Shaping a nanobody against a ribonuclease P protein

How can a binder grip a surface that mixes acidic, basic and neutral polar side chains? Covering such groups strips away their water, so the binder must offer suitable partners in return. The site here, made of helices and a C-terminal loop, belongs to the ribonuclease P protein component of Candidatus Saccharibacteria.

Target sequence: MLAYKNRFHGHGSIRYVYANGRPVRGRLFTIKSTSNPRRHETRIAVVVSKKVAKGAVVRNRIRRRLYESFRERLDQLPANADIVCIVGSAEVATTSYEELTTALDQLLSEAGLYKSAKN

Starting nanobody: AVQLQASGGGFVQPGGSLRLSCAASGFTRPILESGWFRQAPGKEREFVSSIFSGSGRTNYADSVKGRFTISRDNSKNTVYLQMNSLRAEDTATYYCAKAVRARGRLSFDYWGQGTQVTVSS

All structures and outcomes here are model predictions, not experimental results. Numbering runs sequentially along each chain and follows no antibody scheme. Each variant is made from the working design, the best nanobody so far, and compared with it.

Problem: Is the variant with E33Y and G54Y better, worse or the same as the starting design?

Solution: Far worse, by prediction. In the starting binder, E33 in CDR1 rests against target S116 and hydrogen-bonds to the backbone of target A117, while the backbone of G54 in CDR2 bonds to target S109. The variant cannot be placed reliably on the target, and neither tyrosine can be blamed separately.

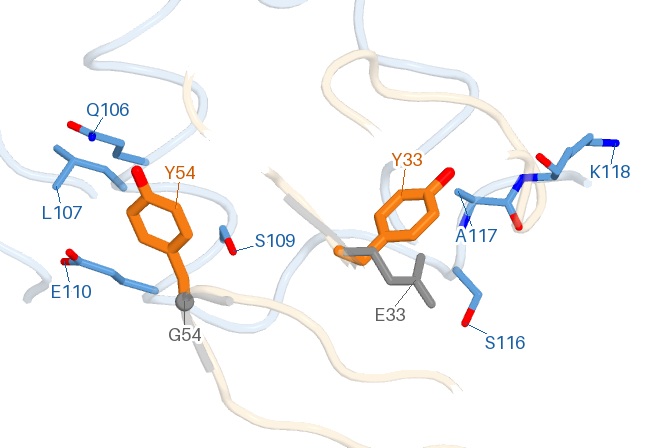
E33Y and G54Y overlaid on the earlier pose, with old side chains gray, new ones orange and target residues, including S109, S116 and A117, blue. The close-ups each come from a single predicted structure, whose polar contacts are dashed; the text counts only contacts that most of the models share.

Problem: Should I prioritize L106Q when choosing which binders to make?

Solution: No, predicted binding falls sharply. Binder L106 in CDR3 lies against target Q76 and A117 and shares a backbone hydrogen bond with target K118. Glutamine yields no dependable pose. It could make the same backbone bond, so the loss of leucine's nonpolar packing is the likelier cause.

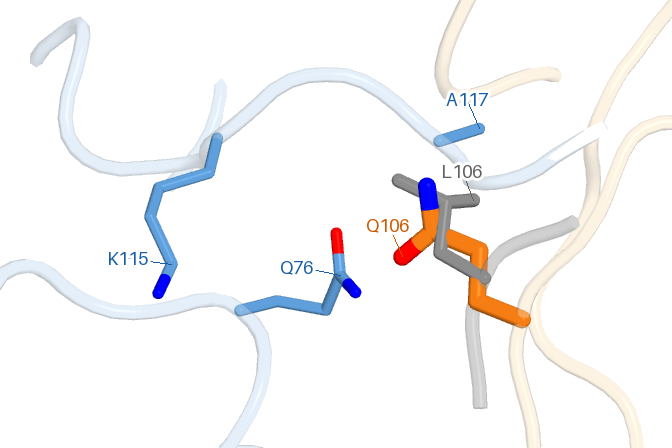
L106Q overlaid on the earlier pose, near target Q76, K115 and A117.

Problem: Does E33L enhance binding to the target?

Solution: No, it greatly reduces predicted binding. Leucine is near glutamate in size, but its side chain cannot accept a hydrogen bond from the backbone of target A117. No convincing complex forms, which suggests that this loop needs a polar partner.

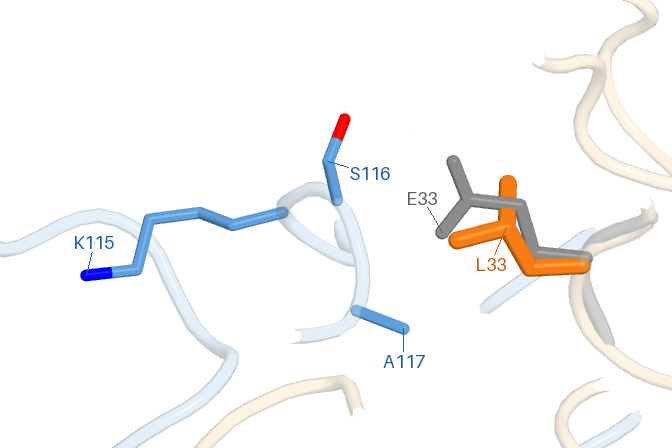
E33L overlaid on the earlier pose, near target K115, S116 and A117.

Problem: Would P30L with E33M make the binder better?

Solution: Probably not; the prediction is much worse. Binder P30 in CDR1 sits against target T102 and Q106, whereas the variant has no settled placement. Leucine gives up proline's rigidity and methionine gives up the carboxylate. Given E33L, the latter change could be enough.

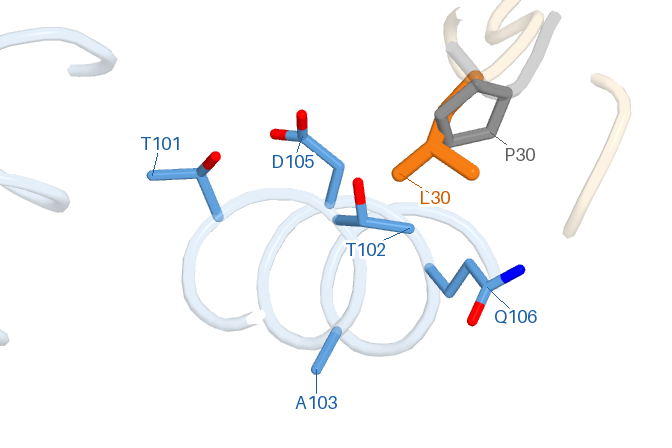
P30L overlaid on the earlier pose, near target T102, D105 and Q106.

Problem: If S53T were made, would you call the result a stronger or weaker binder?

Solution: Neither; predicted binding is comparable. Binder S53 in CDR2 only grazes target S109, and threonine has no lasting contact. Binder L32 gains packing against target S109, while binder S55 loses its backbone bond to that residue and binder L106 leaves target Q76. The starting design stays.

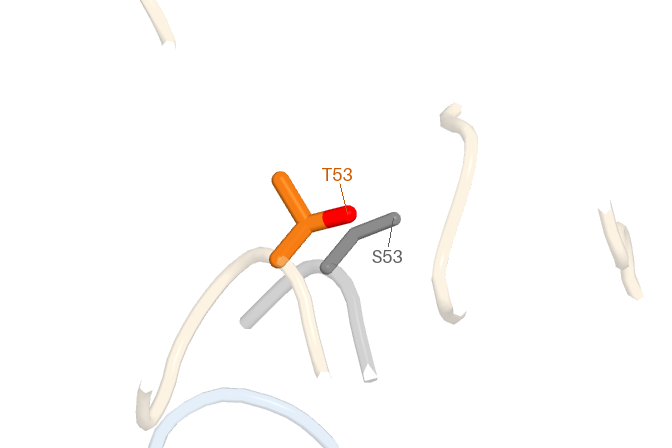
S53T, with no target residue close enough to draw.

Problem: How does the variant with P30L and A99K compare with the working design in affinity?

Solution: It is predicted to fall far short. Binder A99 in CDR3 just brushes target A117, and a long, charged lysine may not fit there. Losing proline's contact with target T102 and Q106 could also matter. There is no trustworthy pose, and the two effects cannot be separated.

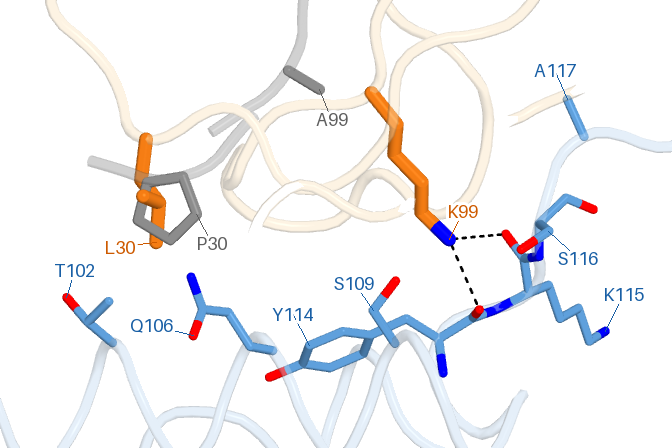
P30L and A99K, with target residues including T102, Q106 and A117.

Problem: Is the variant with R101T and G104S better, worse or the same for binding?

Solution: Worse, in the model. In CDR3, binder R101 forms a salt bridge with target D75, bonds to the backbone of target E72 and lies against target D105 and the like-charged R73. Binder G104 scarcely meets target E72 and D75. The variant's placement is uncertain; lost arginine contacts or lost glycine flexibility could be responsible.

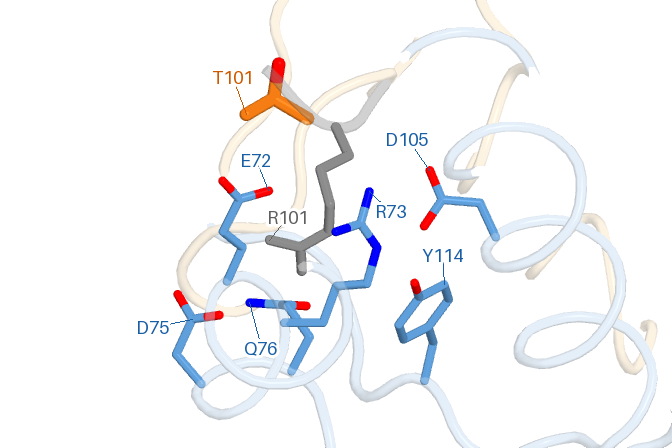
R101T overlaid on the earlier pose, near target E72, R73, D75 and D105.

Problem: Should I prioritize G54T with R105H?

Solution: Yes, predicted binding rises greatly, and this becomes the working design. Where glycine offered a backbone bond to target S109, binder T54 packs against target E110. In CDR3, binder H105 meets target Q76, where arginine had no regular partner. Both may improve the fit, but neither is tested alone.

Elsewhere, binder R29 gains a hydrogen bond to target T102, binder L32 shifts from target Y114 to Q106, and framework F47 reaches target K118. Binder F37 and F52 lose their packing against target N119 and K115, respectively.

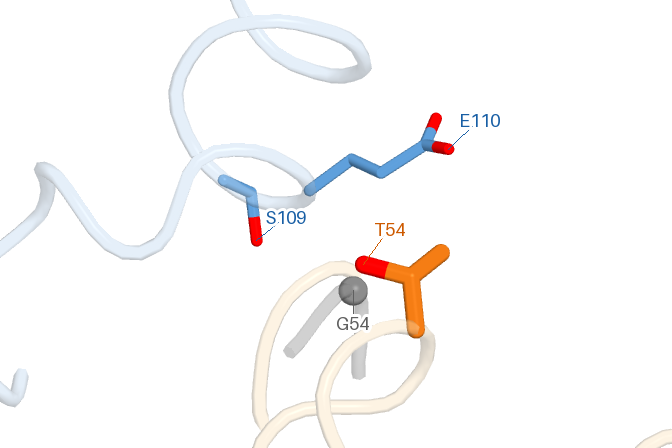
G54T beside target S109 and E110.

Problem: Does V100Y enhance binding?

Solution: No, it reduces predicted binding. Neither residue at this CDR3 position holds on to the target, so the effect seems indirect. Binder A102 loses backbone bonds to target R73 and D105 and packing against Y114, while binder R101 moves against target D105 and the positive R73. The bulky ring may be reshaping the loop.

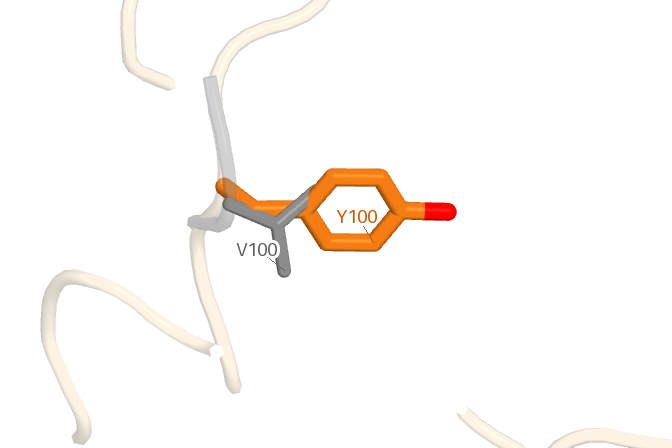
V100Y, with no target residue close enough to draw.

Problem: Would S107G make the binder better?

Solution: Probably not; it looks far worse in the model. Binder S107 in CDR3 has only glancing contact with target A117, yet the variant finds no reliable pose. That contact hardly explains the loss. Glycine may loosen the backbone between binder L106 and F108, which both engage the target.

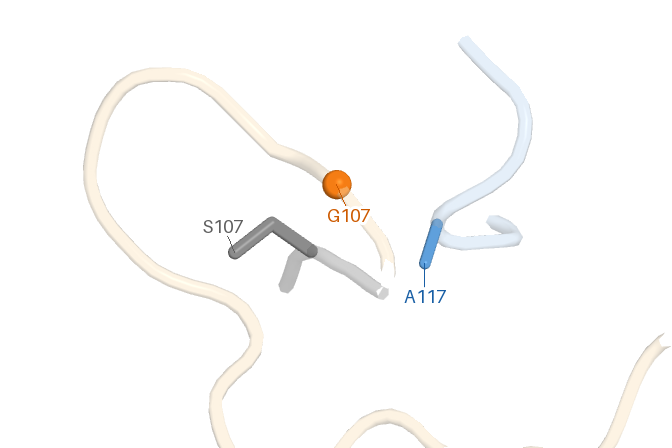
S107G overlaid on the earlier pose, near target A117.

Problem: With S53P, would the binder be stronger or weaker?

Solution: Weaker, by prediction. Neither serine nor proline keeps a target contact here. Binder T54 gains a hydrogen bond to target S109, but binder L32 leaves target Q106. Proline restricts the backbone, which may shift CDR2 unfavorably.

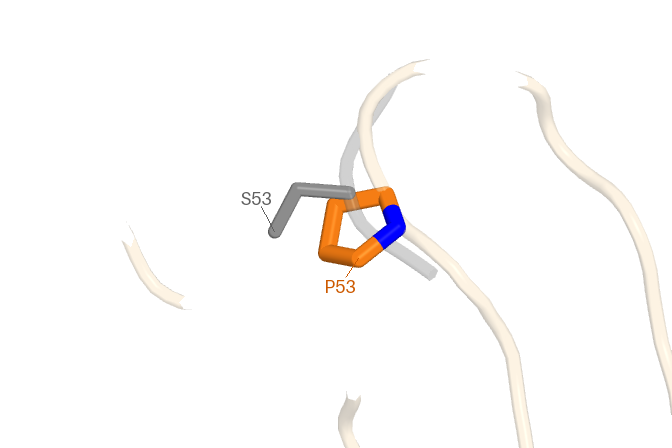
S53P, with no target residue close enough to draw.

Problem: How does R29M compare with the working design in affinity?

Solution: Its computed affinity falls far short. Binder R29 in CDR1 forms salt bridges with target E98 and D105, and both touches and hydrogen-bonds to target T102. Methionine keeps none of this, and binder P30 and L32 also lose target Q106. New CDR2 contacts with target E110 and G112 apparently cannot replace a positive charge facing an acidic patch.

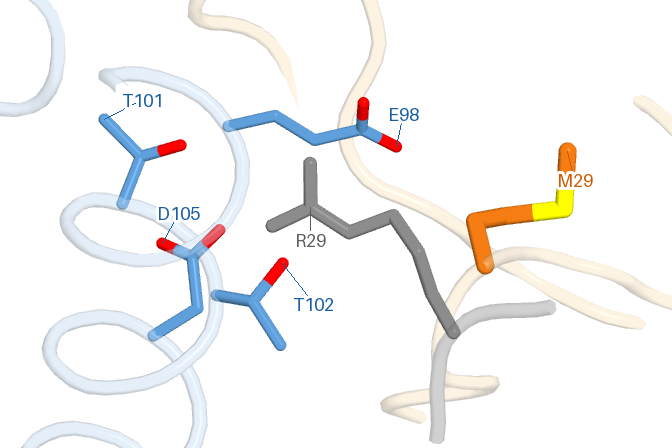
R29M with target E98, T101, T102 and D105.

Problem: Is the variant with R101M and S107G better, worse or the same?

Solution: Far worse, as modelled. In the working design, binder R101 pairs with target E98 and binder S107 skims target A117; the variant has no clear placement. Because S107G is already damaging alone, this says little about methionine.

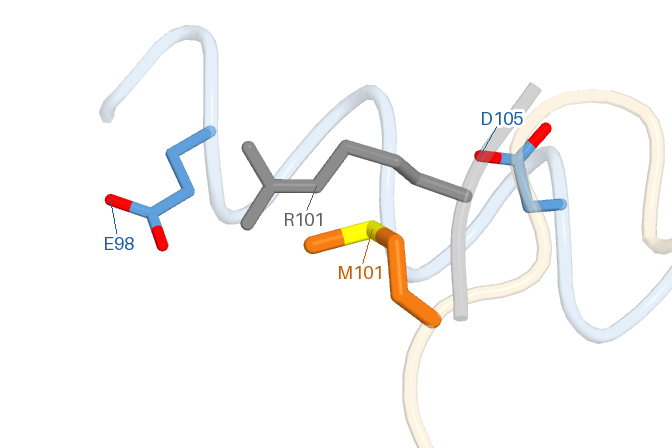
R101M with target E98 and D105.

Problem: Should I prioritize R101M by itself?

Solution: Yes, predicted binding rises greatly, and R101M joins G54T and R105H in the working design. Binder M101 trades the salt bridge with target E98 for packing against target D105 and Y114. Binder L32 returns to target Y114, leaving D105 and Q106, and binder R29 loses its own bridge to target E98.

A flexible, nonpolar side chain plausibly suits the tyrosine ring, which the shorter threonine tried earlier may not reach. S107G evidently masks this benefit when the two are combined.

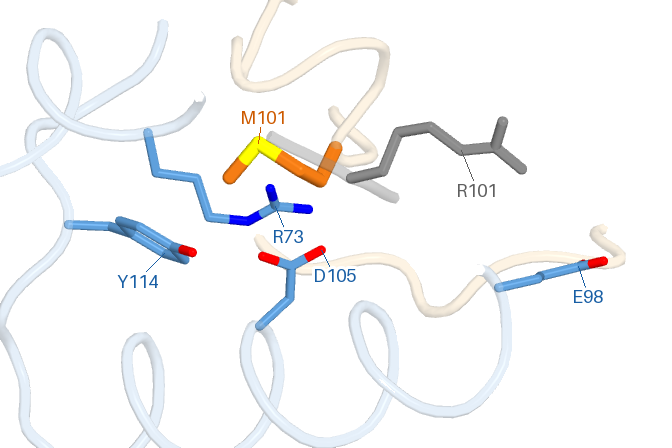
R101M with target R73, E98, D105 and Y114.

Problem: Does H105Y with L106S enhance binding?

Solution: No, modelled binding drops steeply. Binder H105 now only brushes target Q76, while binder L106 bonds to Q76 through its backbone and rests on target A117. The variant lacks a credible pose. A small, polar serine may forfeit leucine's packing, echoing L106Q, though tyrosine could contribute.

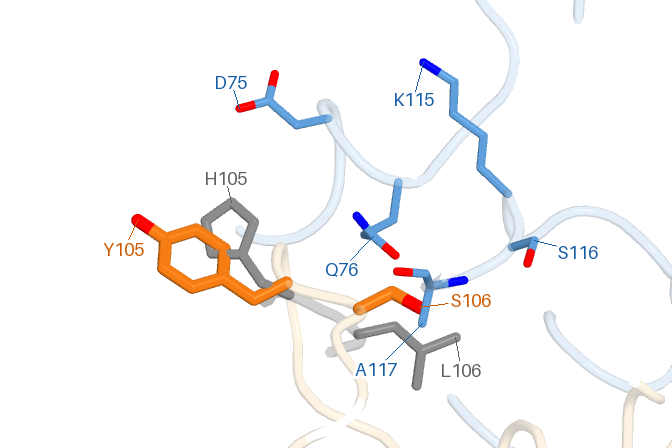
H105Y and L106S overlaid on the earlier pose, near target Q76 and A117.

Problem: Would L106A make the binder better?

Solution: Probably not; it is predicted to be much worse. Alanine hardly reaches target Q76 and A117, and binder T54 loses its hydrogen bond to the backbone of target E110. Being nonpolar seems insufficient here without leucine's size and shape.

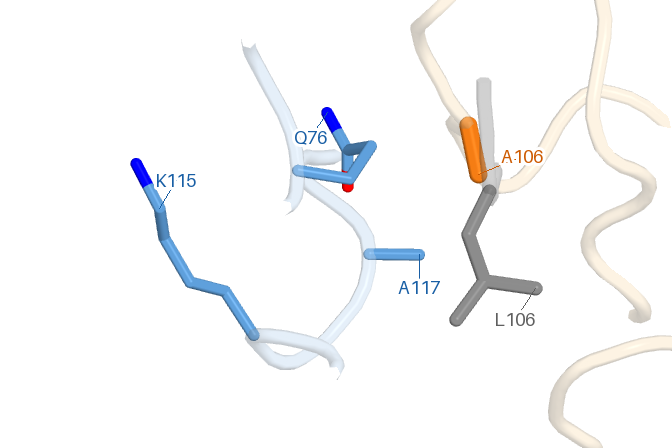
L106A with target Q76, K115 and A117.

Problem: If L32S and S107Y were made, would the binder be stronger or weaker?

Solution: Much weaker, by prediction. Binder L32 in CDR1 lies against target Y114, and serine offers that ring little nonpolar surface. Tyrosine may also crowd the space near target A117. With no firm pose and neither substitution tested alone, both explanations remain open.

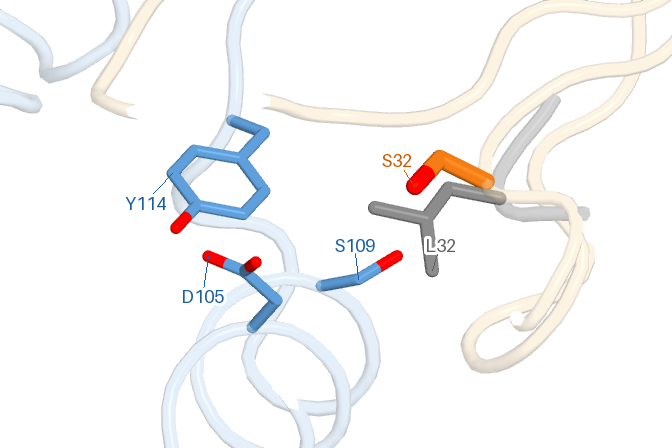
L32S overlaid on the earlier pose, near target D105, S109 and Y114.

Problem: How does R103N compare with the working design in affinity?

Solution: It is expected to match closely. Arginine and asparagine at this CDR3 position both merely graze target E72, so the charge appears to add little. The substitution is not carried forward.

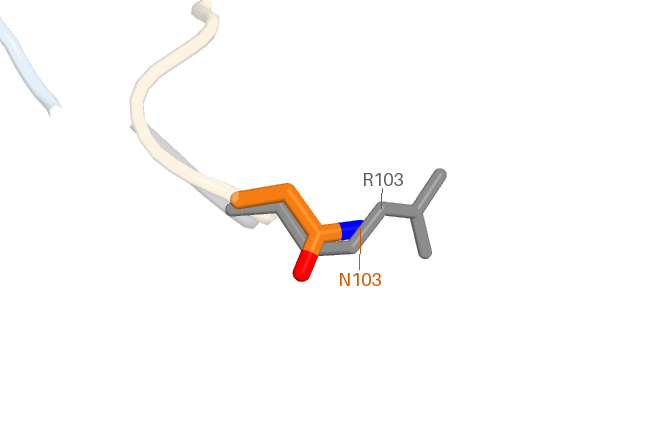
R103N, with no target residue close enough to draw.

Problem: Is the variant with T54Y and T58S better, worse or the same?

Solution: About the same, as computed. Binder Y54 keeps packing against target E110, adds Q106 and S109, and hydrogen-bonds to Q106 instead of the E110 backbone. Binder position 58, also in CDR2, has no lasting contact either way. Among other shifts, binder N59 replaces E33 as a hydrogen-bond partner of target S116, and binder F47 and N59 leave target K118. Gains and losses may cancel, and the working design stays.

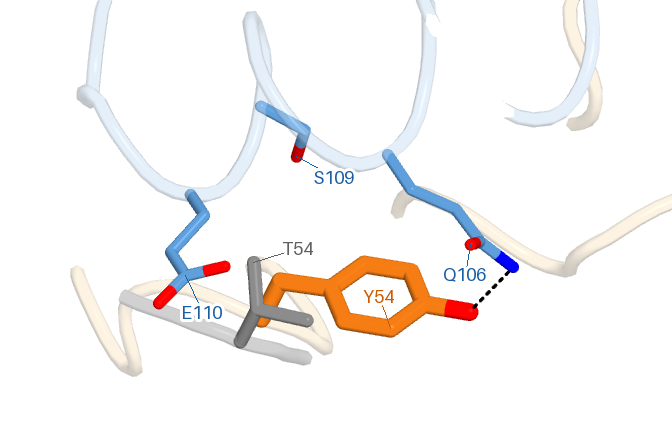
T54Y with target Q106, S109 and E110.

The best design overall carries G54T, R101M and R105H, and is predicted to bind far better than the start.

Final nanobody: AVQLQASGGGFVQPGGSLRLSCAASGFTRPILESGWFRQAPGKEREFVSSIFSTSGRTNYADSVKGRFTISRDNSKNTVYLQMNSLRAEDTATYYCAKAVMARGHLSFDYWGQGTQVTVSS

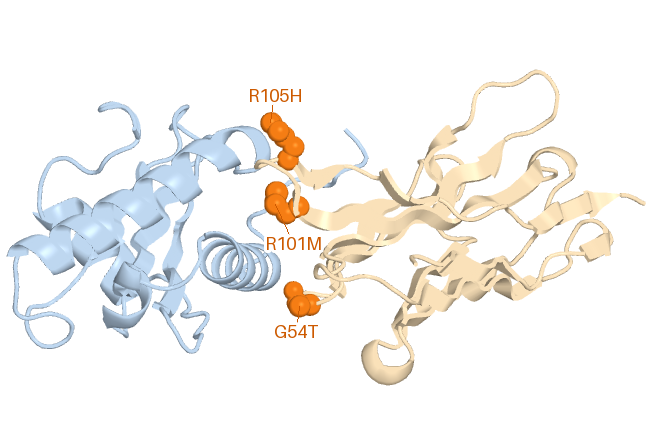
The final complex, with the target pale blue, the binder pale orange and side chains that differ from the start as orange spheres.

The predictions favor a binder that combines nonpolar packing with well-placed hydrogen bonds along the target's C-terminal loop. Binder L32, F52 and M101 meet target Y114, binder L106 and F108 cover target A117, and the carboxylate of binder E33 bonds to target S116 and the A117 backbone. Along the neighboring helix, they favor a positive arginine at binder position 29, and position 54 accommodates threonine or tyrosine against target E110. Binder P30 and H105 are retained, though their separate contributions are unknown.

They disfavor nonpolar replacements at binder positions 29 and 33, and smaller or polar ones at 106. They also caution against glycine at 107, proline at 53 and tyrosine at 100, where binder residues with little or no target contact may still set the shape of the binding loops.